Student: The target is a KaiC-like domain-containing protein from a Candidatus Aenigmatarchaeota archaeon.

Target sequence: MDILHEGKNNLLIFLGTEDKYMPKIIEVLKSIDPKIKLCYVCVSTTYDDALSEFEFRGIKKKRLFFIDTLTSHYQKHRKTKTCMFVSSPANLNEIQDTMKKAIIEKGCKIVIFDSVSKLLTYTKPHSIIRLAHKIVIENTKTKTIFILLKSDNIPQEENKQLIKDLAMFADKVIDLDASLIL

Starting minibinder: SLLERIERIIAEVATAGSEEAREVKAEQFLDLMDEYAEEGATKAELKSLYKRFFEALEEAERRHEERQQ

Co-folded model of the target and the binder:
């Protein structure tokens, strides 16, 4: 994946369609150097469901570290070495702090947010833009991918505005529906 | 000009005394940034203004928290 090897792409946006984006994300993950550790932030699904899908599709657990935003919101979670649980998907500061731990303590070099569009269920657009800003200004050697969905079960006007605002802010926008990478 | 209005919002958020006031300024800022981008502002200009606004917002929030303690 040549865009992930470019030196200026600290924040990337991958645009997808809700029912079709996951196979494309799997293709992207398989194209990444297997020595690179990945952090997957679970907003649209749980840790358990995301791990099951990735293992079914042939992505080894040892490559992955997860941040689960959903499970603790509804119930107690199991202890695990491969996932940190935050209290709520609305707590963007806790999510950010947990991302920093994954980068520093777990050695993750690429962070994938699945999905930022679902954060609109829990928080305001300006809070999401603020998160994107913090990711950019921390200027790590880590690349962050925001998955945004063209359609979702959230209000379409807010989602379209979020996509527009984040696209102005991000280094690059890649449409997953337009083949693999433009 | 839009840039002058954006810079005014950045200055105003720095002195906003309540969370509600800061949220209003954040919404106004994002609206003005959309208009400025449509007028042809470069991504480098937009990123610089985002940086300035959110640094001012964080500083204002930090000062408010210090007064509460």
């Amino acid at each position: 994946m040549d865009i992930l090897h470019e030196g200026k792409n600290n924040l990337l946006i991958f645009l997808g369609t809700e029912d079709k984006y996951m196979p494309k994300i799997i293709e992207v993950l398989k194209s990444i150097d297997p020595k690179i550790k990945l952090c997957y932030v679970c907003v649209s699904t749980t840790y358990d469901d995301a791990l099951s899908e990735f293992e079914f599709r042939g992505i080894k657990k040892k490559r992955l570290f997860f941040i689960d935003t959903l499970t603790s919101h509804y119930q107690k979670h199991r202890k695990t070495k491969t996932c940190m649980f935050v209290s709520s998907p609305a707590n963007l500061n806790e999510i950010q702090d947990t991302m920093k731990k994954a980068i520093i303590e777990k050695g993750c070099k690429i962070v994938i947010f699945d999905s930022v569009s679902k954060l609109l269920t829990y928080t305001k657009p300006h809070s999401i833009i603020r998160l994107a800003h913090k990711i950019v200004i921390e200027n790590t050697k880590t690349k962050t991918i925001f998955i945004l969905l063209k359609s979702d079960n959230i209000p379409q006007e807010e989602n379209k505005q979020l996509i527009k605002d984040l696209a102005m802010f991000a280094d690059k926008v890649i449409d997953l529906d337009a083949s693999l990478i433009l | 000009s839009l840039l002058e209005r954006i810079e005014r919002i950045i200055a105003e958020v720095a002195t906003a005394g309540s969370e509600e006031a800061r949220e209003v300024k954040a919404e106004q800022f994002l609206d003005l940034m959309d208009e400025y981008a449509e007028e042809g502002a470069t991504k480098a200009e937009l990123k610089s203004l985002y940086k300035r606004f959110f640094e001012a917002l964080e500083e204002a929030e930090r000062r408010h928290e210090e007064r509460q303690q």

Tutor: Every structure and binding outcome here is computed, with nothing measured.

Student: In round one, does mutating the binder's Glu23 to Thr, Leu30 to Phe and Leu57 to His reduce affinity?

Tutor: Yes, predicted affinity decreases. Neither design docks convincingly, so contacts can't explain why. The start remains the running best.

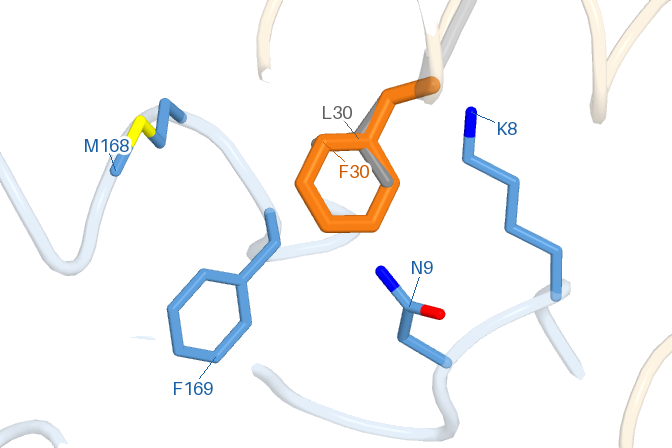
Leu30 to Phe (old side chain gray, new orange) near target Met168 and Phe169 (blue), with the old binder overlaid on the new pose. These views use one predicted model apiece and draw its polar contacts as dashes; the description keeps to bonds found in a majority of the models.

Student: Characterise Glu23 to Leu with Glu61 to Lys.

Tutor: Impaired binding is predicted. The binder's placement is still uncertain, and both are dropped.

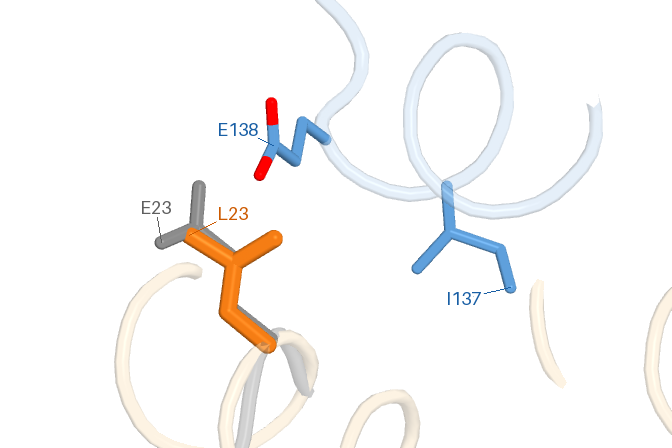
Glu23 to Leu near target Ile137 and Glu138, with the old binder overlaid.

Student: Should I expect Ala37 to Val and Glu61 to Tyr to leave binding intact, or change it?

Tutor: Expect a change for the worse. These larger hydrophobic side chains bring no reliable interface.

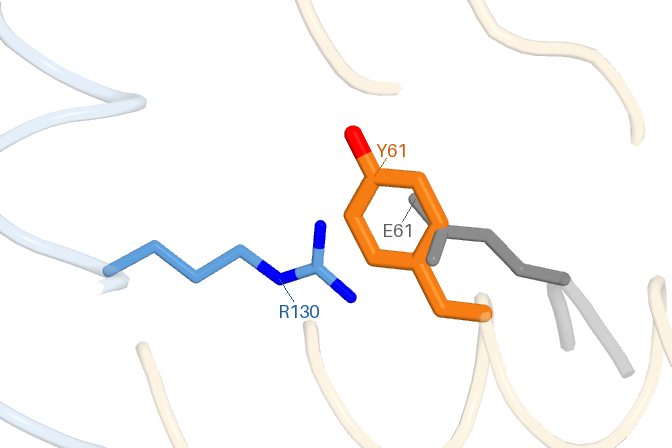
Glu61 to Tyr near target Arg130.

Student: Do Glu23 to Asp and Tyr50 to Asp reduce affinity?

Tutor: Yes, modelled affinity falls, again without trustworthy contacts to interpret.

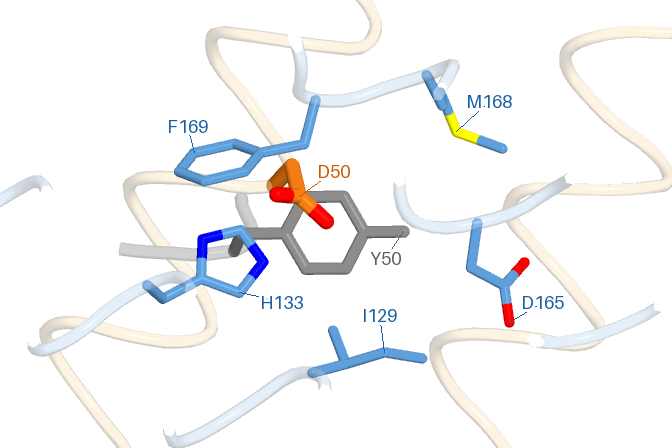
Tyr50 to Asp near target Asp165, Met168 and Phe169.

Student: Characterise Ala26 to Arg, Asp34 to Glu and Phe54 to Arg.

Tutor: Weaker predicted binding. The docking stays unresolved, and the start is still the running best.

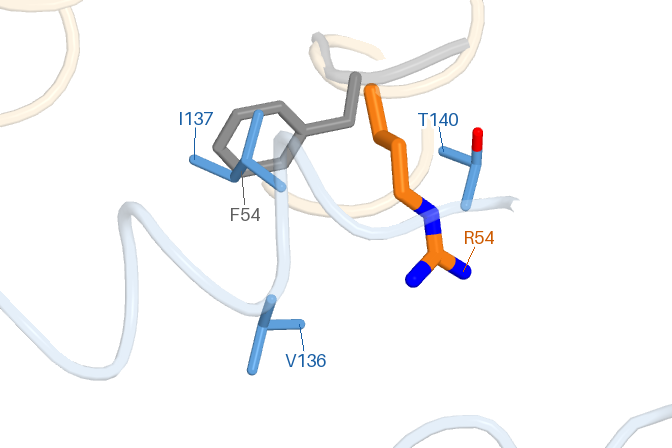
Phe54 to Arg near target Val136, Ile137 and Thr140, with the old binder overlaid.

Student: Should I expect Glu23 to Ser, Glu35 to Arg and Lys51 to Trp to change binding?

Tutor: Yes, greatly for the better in the prediction, and a well-defined complex appears. Trp51, on the binder's third helix, lies against target His133, Val136, Ile137 and Phe169. Ser23, on the second helix, hydrogen-bonds to target His126, while Arg35 makes no lasting contact. A broad aromatic ring probably suits that largely hydrophobic patch better than lysine, though no mutation is isolated. All three enter the running best.

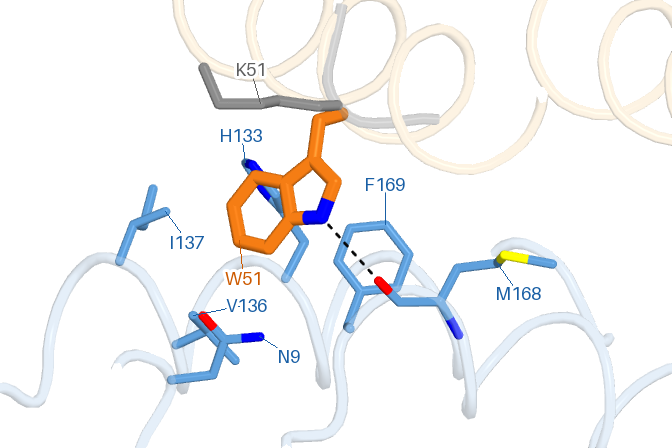
Lys51 to Trp near target His133, Val136, Ile137 and Phe169, with the old binder overlaid.

Student: Do Tyr50 to Lys, Phe54 to Leu and Leu57 to Ile reduce affinity?

Tutor: Yes, predicted affinity drops sharply, and the defined complex is lost. In the running best, Tyr50 hydrogen-bonds to target Asp165 and covers Met168 and Phe169. Phe54 nestles among target Ile129, Arg130, His133 and Phe169, and Leu57 leans on Arg130. Replacing both rings plausibly strips out central packing.

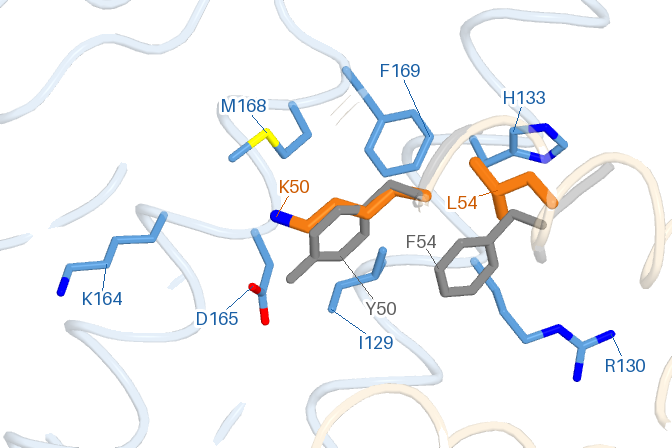
Phe54 to Leu and Tyr50 to Lys, overlaid on the earlier pose, near target Ile129, His133, Asp165 and Phe169.

Student: Characterise Lys47 to Arg with Glu55 to Asn.

Tutor: Much improved binding is predicted. Lys47 only rests against target Met168, whereas Arg47 also hydrogen-bonds to the backbone of target Ala167, Met168 and Ala170. Arginine's several donors seem well suited to carbonyls exposed at a helix end. Asn55 hydrogen-bonds to target His133, which Glu55 merely touches. Although Ser23 loses its hydrogen bond, both mutations join the running best.

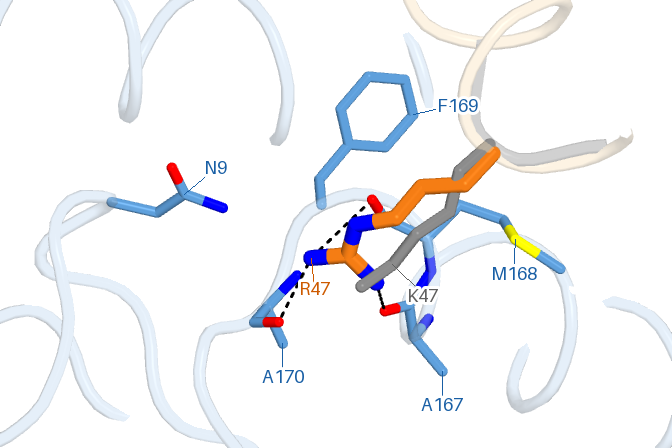
Lys47 to Arg near target Ala167, Met168 and Ala170.

Student: Should I expect Ser48 to Arg and Tyr50 to Met to leave binding intact?

Tutor: No, expect it to worsen. Position 48 has no stable contact either way. Met50 keeps tyrosine's packing but loses the hydrogen bond to target Asp165. The binder's Arg47 also leaves target Ala167 and Met168 for a salt bridge with Asp171. Those losses may outweigh the gains, so neither mutation stays.

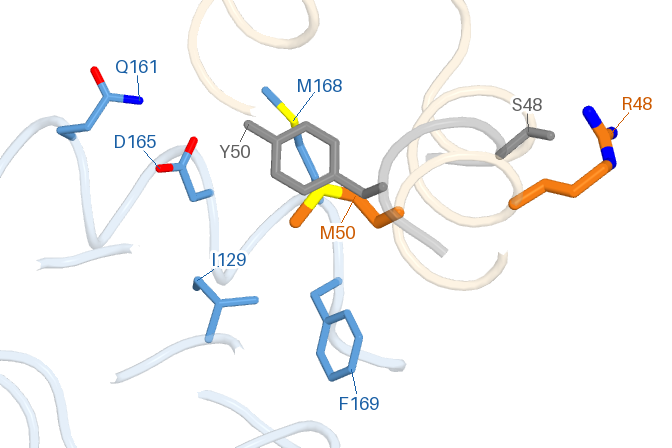
Tyr50 to Met and Ser48 to Arg, with target Asp165, Met168 and Phe169.

Student: Do Thr15 to Gln and Glu58 to Asp reduce affinity?

Tutor: No, predicted affinity seems steady. Position 15, on the first helix, stays clear of the target. Asp58 still touches target His133 and Ile137, forms a salt bridge with Lys134 and avoids Glu58's closeness to the like-charged target Glu138. Either acid appears acceptable, and the running best stands.

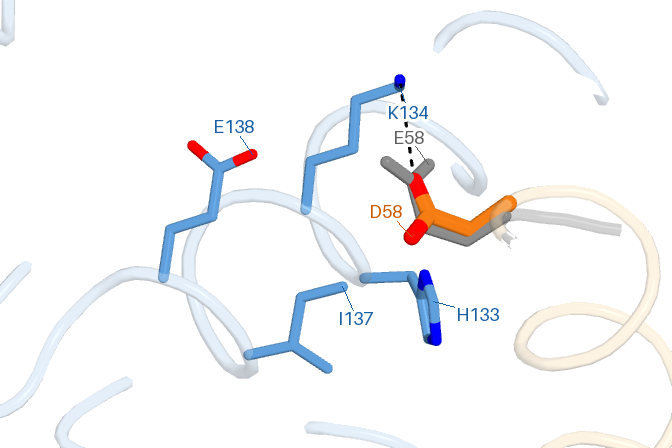
Glu58 to Asp near target His133, Lys134, Ile137 and Glu138.

Student: Characterise Leu30 to Gln with Arg47 to Ile.

Tutor: Severely impaired binding is predicted, with no dependable docking. Leu30 normally sits against target His126 and Ile129, where polar glutamine is probably a poor substitute. Isoleucine's side chain also cannot supply Arg47's hydrogen bonds. Either loss could be responsible.

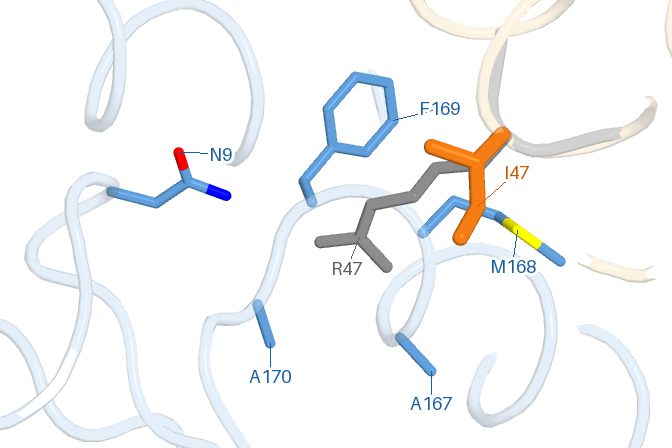
Arg47 to Ile, overlaid on the earlier pose, near target Ala167, Met168 and Ala170.

Student: Should I expect Ser23 to Asn, Arg47 to Val and Tyr50 to His to change binding?

Tutor: Yes, expect it to get far worse. Asn23 rests on target His126, which serine only grazes, and His50 preserves tyrosine's contacts. Val47 touches target Met168 but makes no hydrogen bonds to the backbone. Salt bridges from binder Glu19 to target Arg130 and binder Glu27 to target Lys124 also vanish. Losing Arg47 is a recurring suspect, though never tested alone.

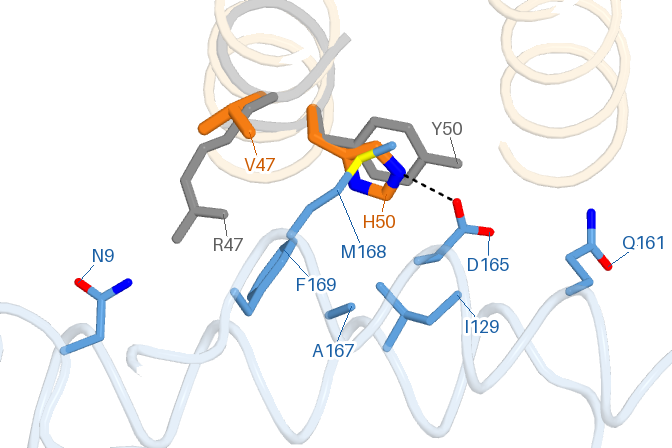
Tyr50 to His and Arg47 to Val near target Asp165, Ala167, Met168 and Phe169.

Student: Do Phe54 to Tyr and Asn55 to Ser reduce affinity?

Tutor: Yes, computed affinity falls steeply. Yet Tyr54 keeps the same neighbours, and Ser55 still hydrogen-bonds to target His133. Elsewhere, the binder's Arg47 loses its bond to target Ala167, and its Glu58 leaves target Ile137. The added hydroxyl may fit poorly, but the contacts don't explain so large a drop.

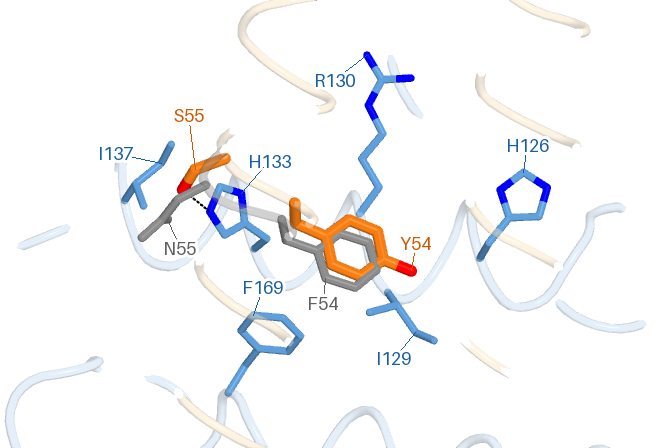
Phe54 to Tyr and Asn55 to Ser near target Ile129, Arg130, His133 and Phe169.

Student: Characterise Leu30 to Glu with Leu57 to Met.

Tutor: Much weaker predicted binding. Met57 lies along target Arg130 as leucine does. Glu30, however, gives up the packing against target His126 and Ile129 and brings a negative charge close to Asp165. Lost hydrophobic contact plus repulsion is the likelier cause.

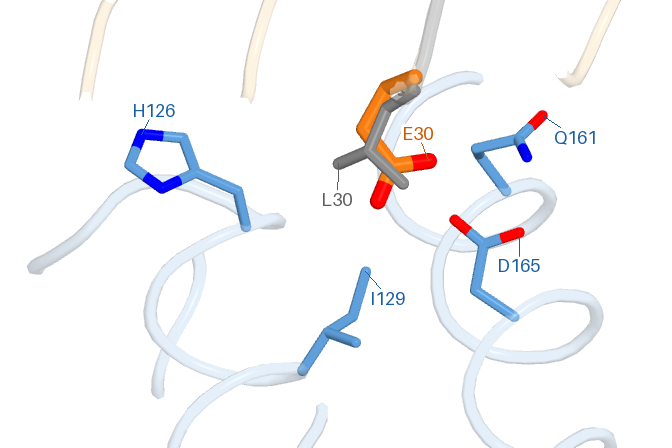
Leu30 to Glu near target His126, Ile129 and Asp165.

Student: Should I expect Met33 to Lys and Tyr50 to Met to leave binding intact?

Tutor: Expect a change for the better. Met33 has no consistent contact, but Lys33 reaches from the second helix to form a salt bridge with target Asp165. Met50 again keeps the packing without the hydrogen bond, and the binder's Glu58 gains a salt bridge with target Arg130. Since Met50 fares worse alongside Arg48, its context seems to matter: Lys33 may replace tyrosine as Asp165's polar partner. Both enter the running best.

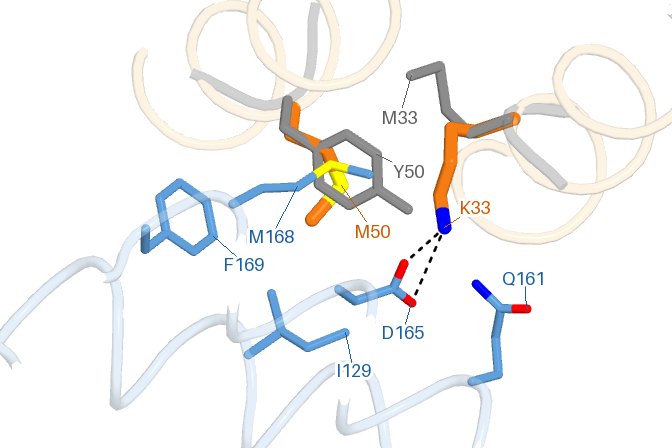
Tyr50 to Met and Met33 to Lys near target Asp165, Met168 and Phe169.

Student: Do Asp34 to Lys and Lys43 to Glu reduce affinity?

Tutor: No, modelled affinity is about level. Lys34 trades a hydrogen bond to target Gln161 for a salt bridge with Glu157, and removes a negative charge near Asp165. These effects may cancel, while position 43 stays out of contact. Neither is kept.

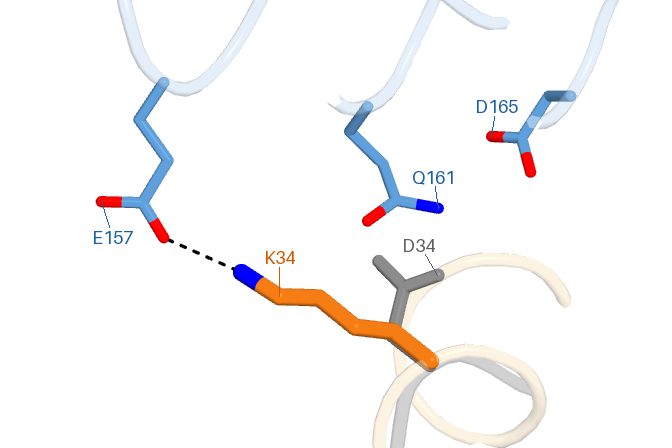
Asp34 to Lys near target Glu157, Gln161 and Asp165.

Student: Characterise Lys33 to Asn with Leu57 to Glu.

Tutor: Impaired binding is predicted. Asn33 loses the link to target Asp165. Glu57 adds a salt bridge to leucine's packing against target Arg130, but the binder's Glu58 loses its own bridge there. Apparently one charge pair is just relocated while another is sacrificed.

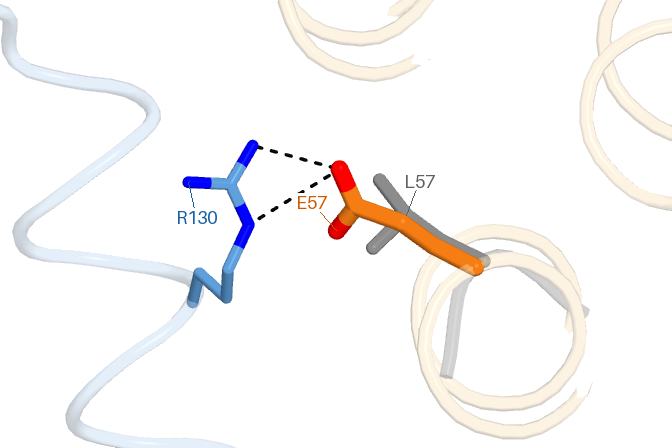
Leu57 to Glu near target Arg130.

Student: Should I expect Met50 to Ile and Phe54 to Arg to change binding?

Tutor: Yes, for the worse in the prediction, and the binder docks differently. Ile50 leaves target Asp165 and Met168, touching His133 and Phe169. Arg54 abandons phenylalanine's site and hydrogen-bonds to the backbone of target Val136, Asn139 and Thr140. These new bonds apparently don't repay the lost aromatic packing.

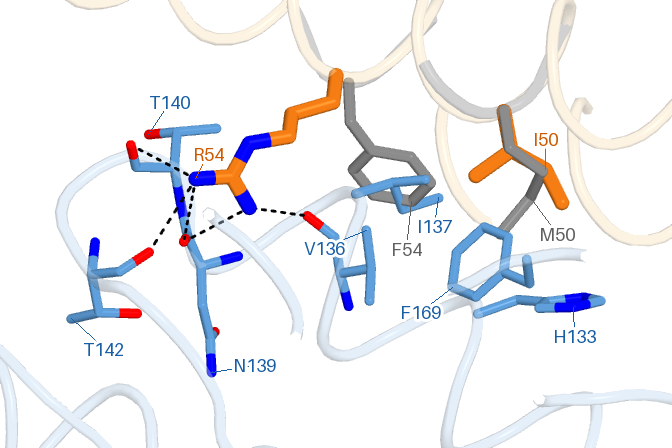
Phe54 to Arg and Met50 to Ile near target His133, Val136, Thr140 and Phe169, with the old binder overlaid.

Student: Which design is best overall?

Tutor: The one carrying Glu23 to Ser, Met33 to Lys, Glu35 to Arg, Lys47 to Arg, Tyr50 to Met, Lys51 to Trp and Glu55 to Asn. It has a confidently modelled interface and far better predicted binding than the start.

Final sequence: SLLERIERIIAEVATAGSEEARSVKAEQFLDLKDRYAEEGATKAELRSLMWRFFNALEEAERRHEERQQ

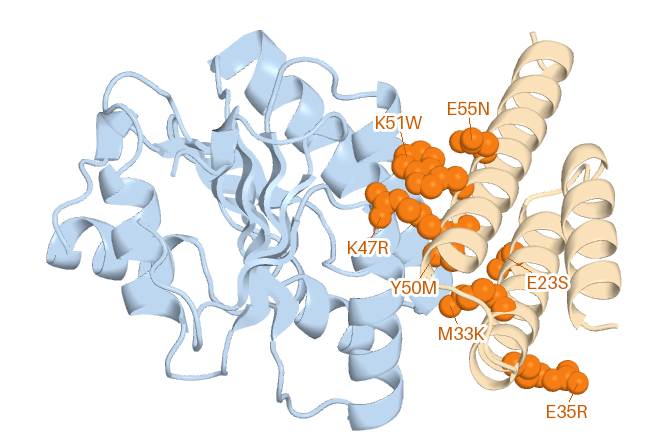
The final complex, with the target pale blue, the binder pale orange and side chains that differ from the start as orange spheres.

Student: What does this target want from a binder?

Tutor: The predictions favor a hydrophobic centre, with the binder's Trp51 and Phe54 against target His133 and Phe169, Leu30 against Ile129, and Met50 against Met168. Around it they favor Arg47 reaching the target backbone at Met168, Asn55 bonding to His133, and a partner for Asp165, best supplied here by Lys33. Acidic binder residues at 19, 27, 58 and 61 complement target Lys124, Arg130 and Lys134.

They disfavor polar replacements for Leu30, branched hydrophobic ones for Arg47, and swapping Phe54, even for tyrosine. Because the mutations come in groups, these preferences are inferences, and an extra salt bridge need not improve predicted binding if existing contacts are given up for it.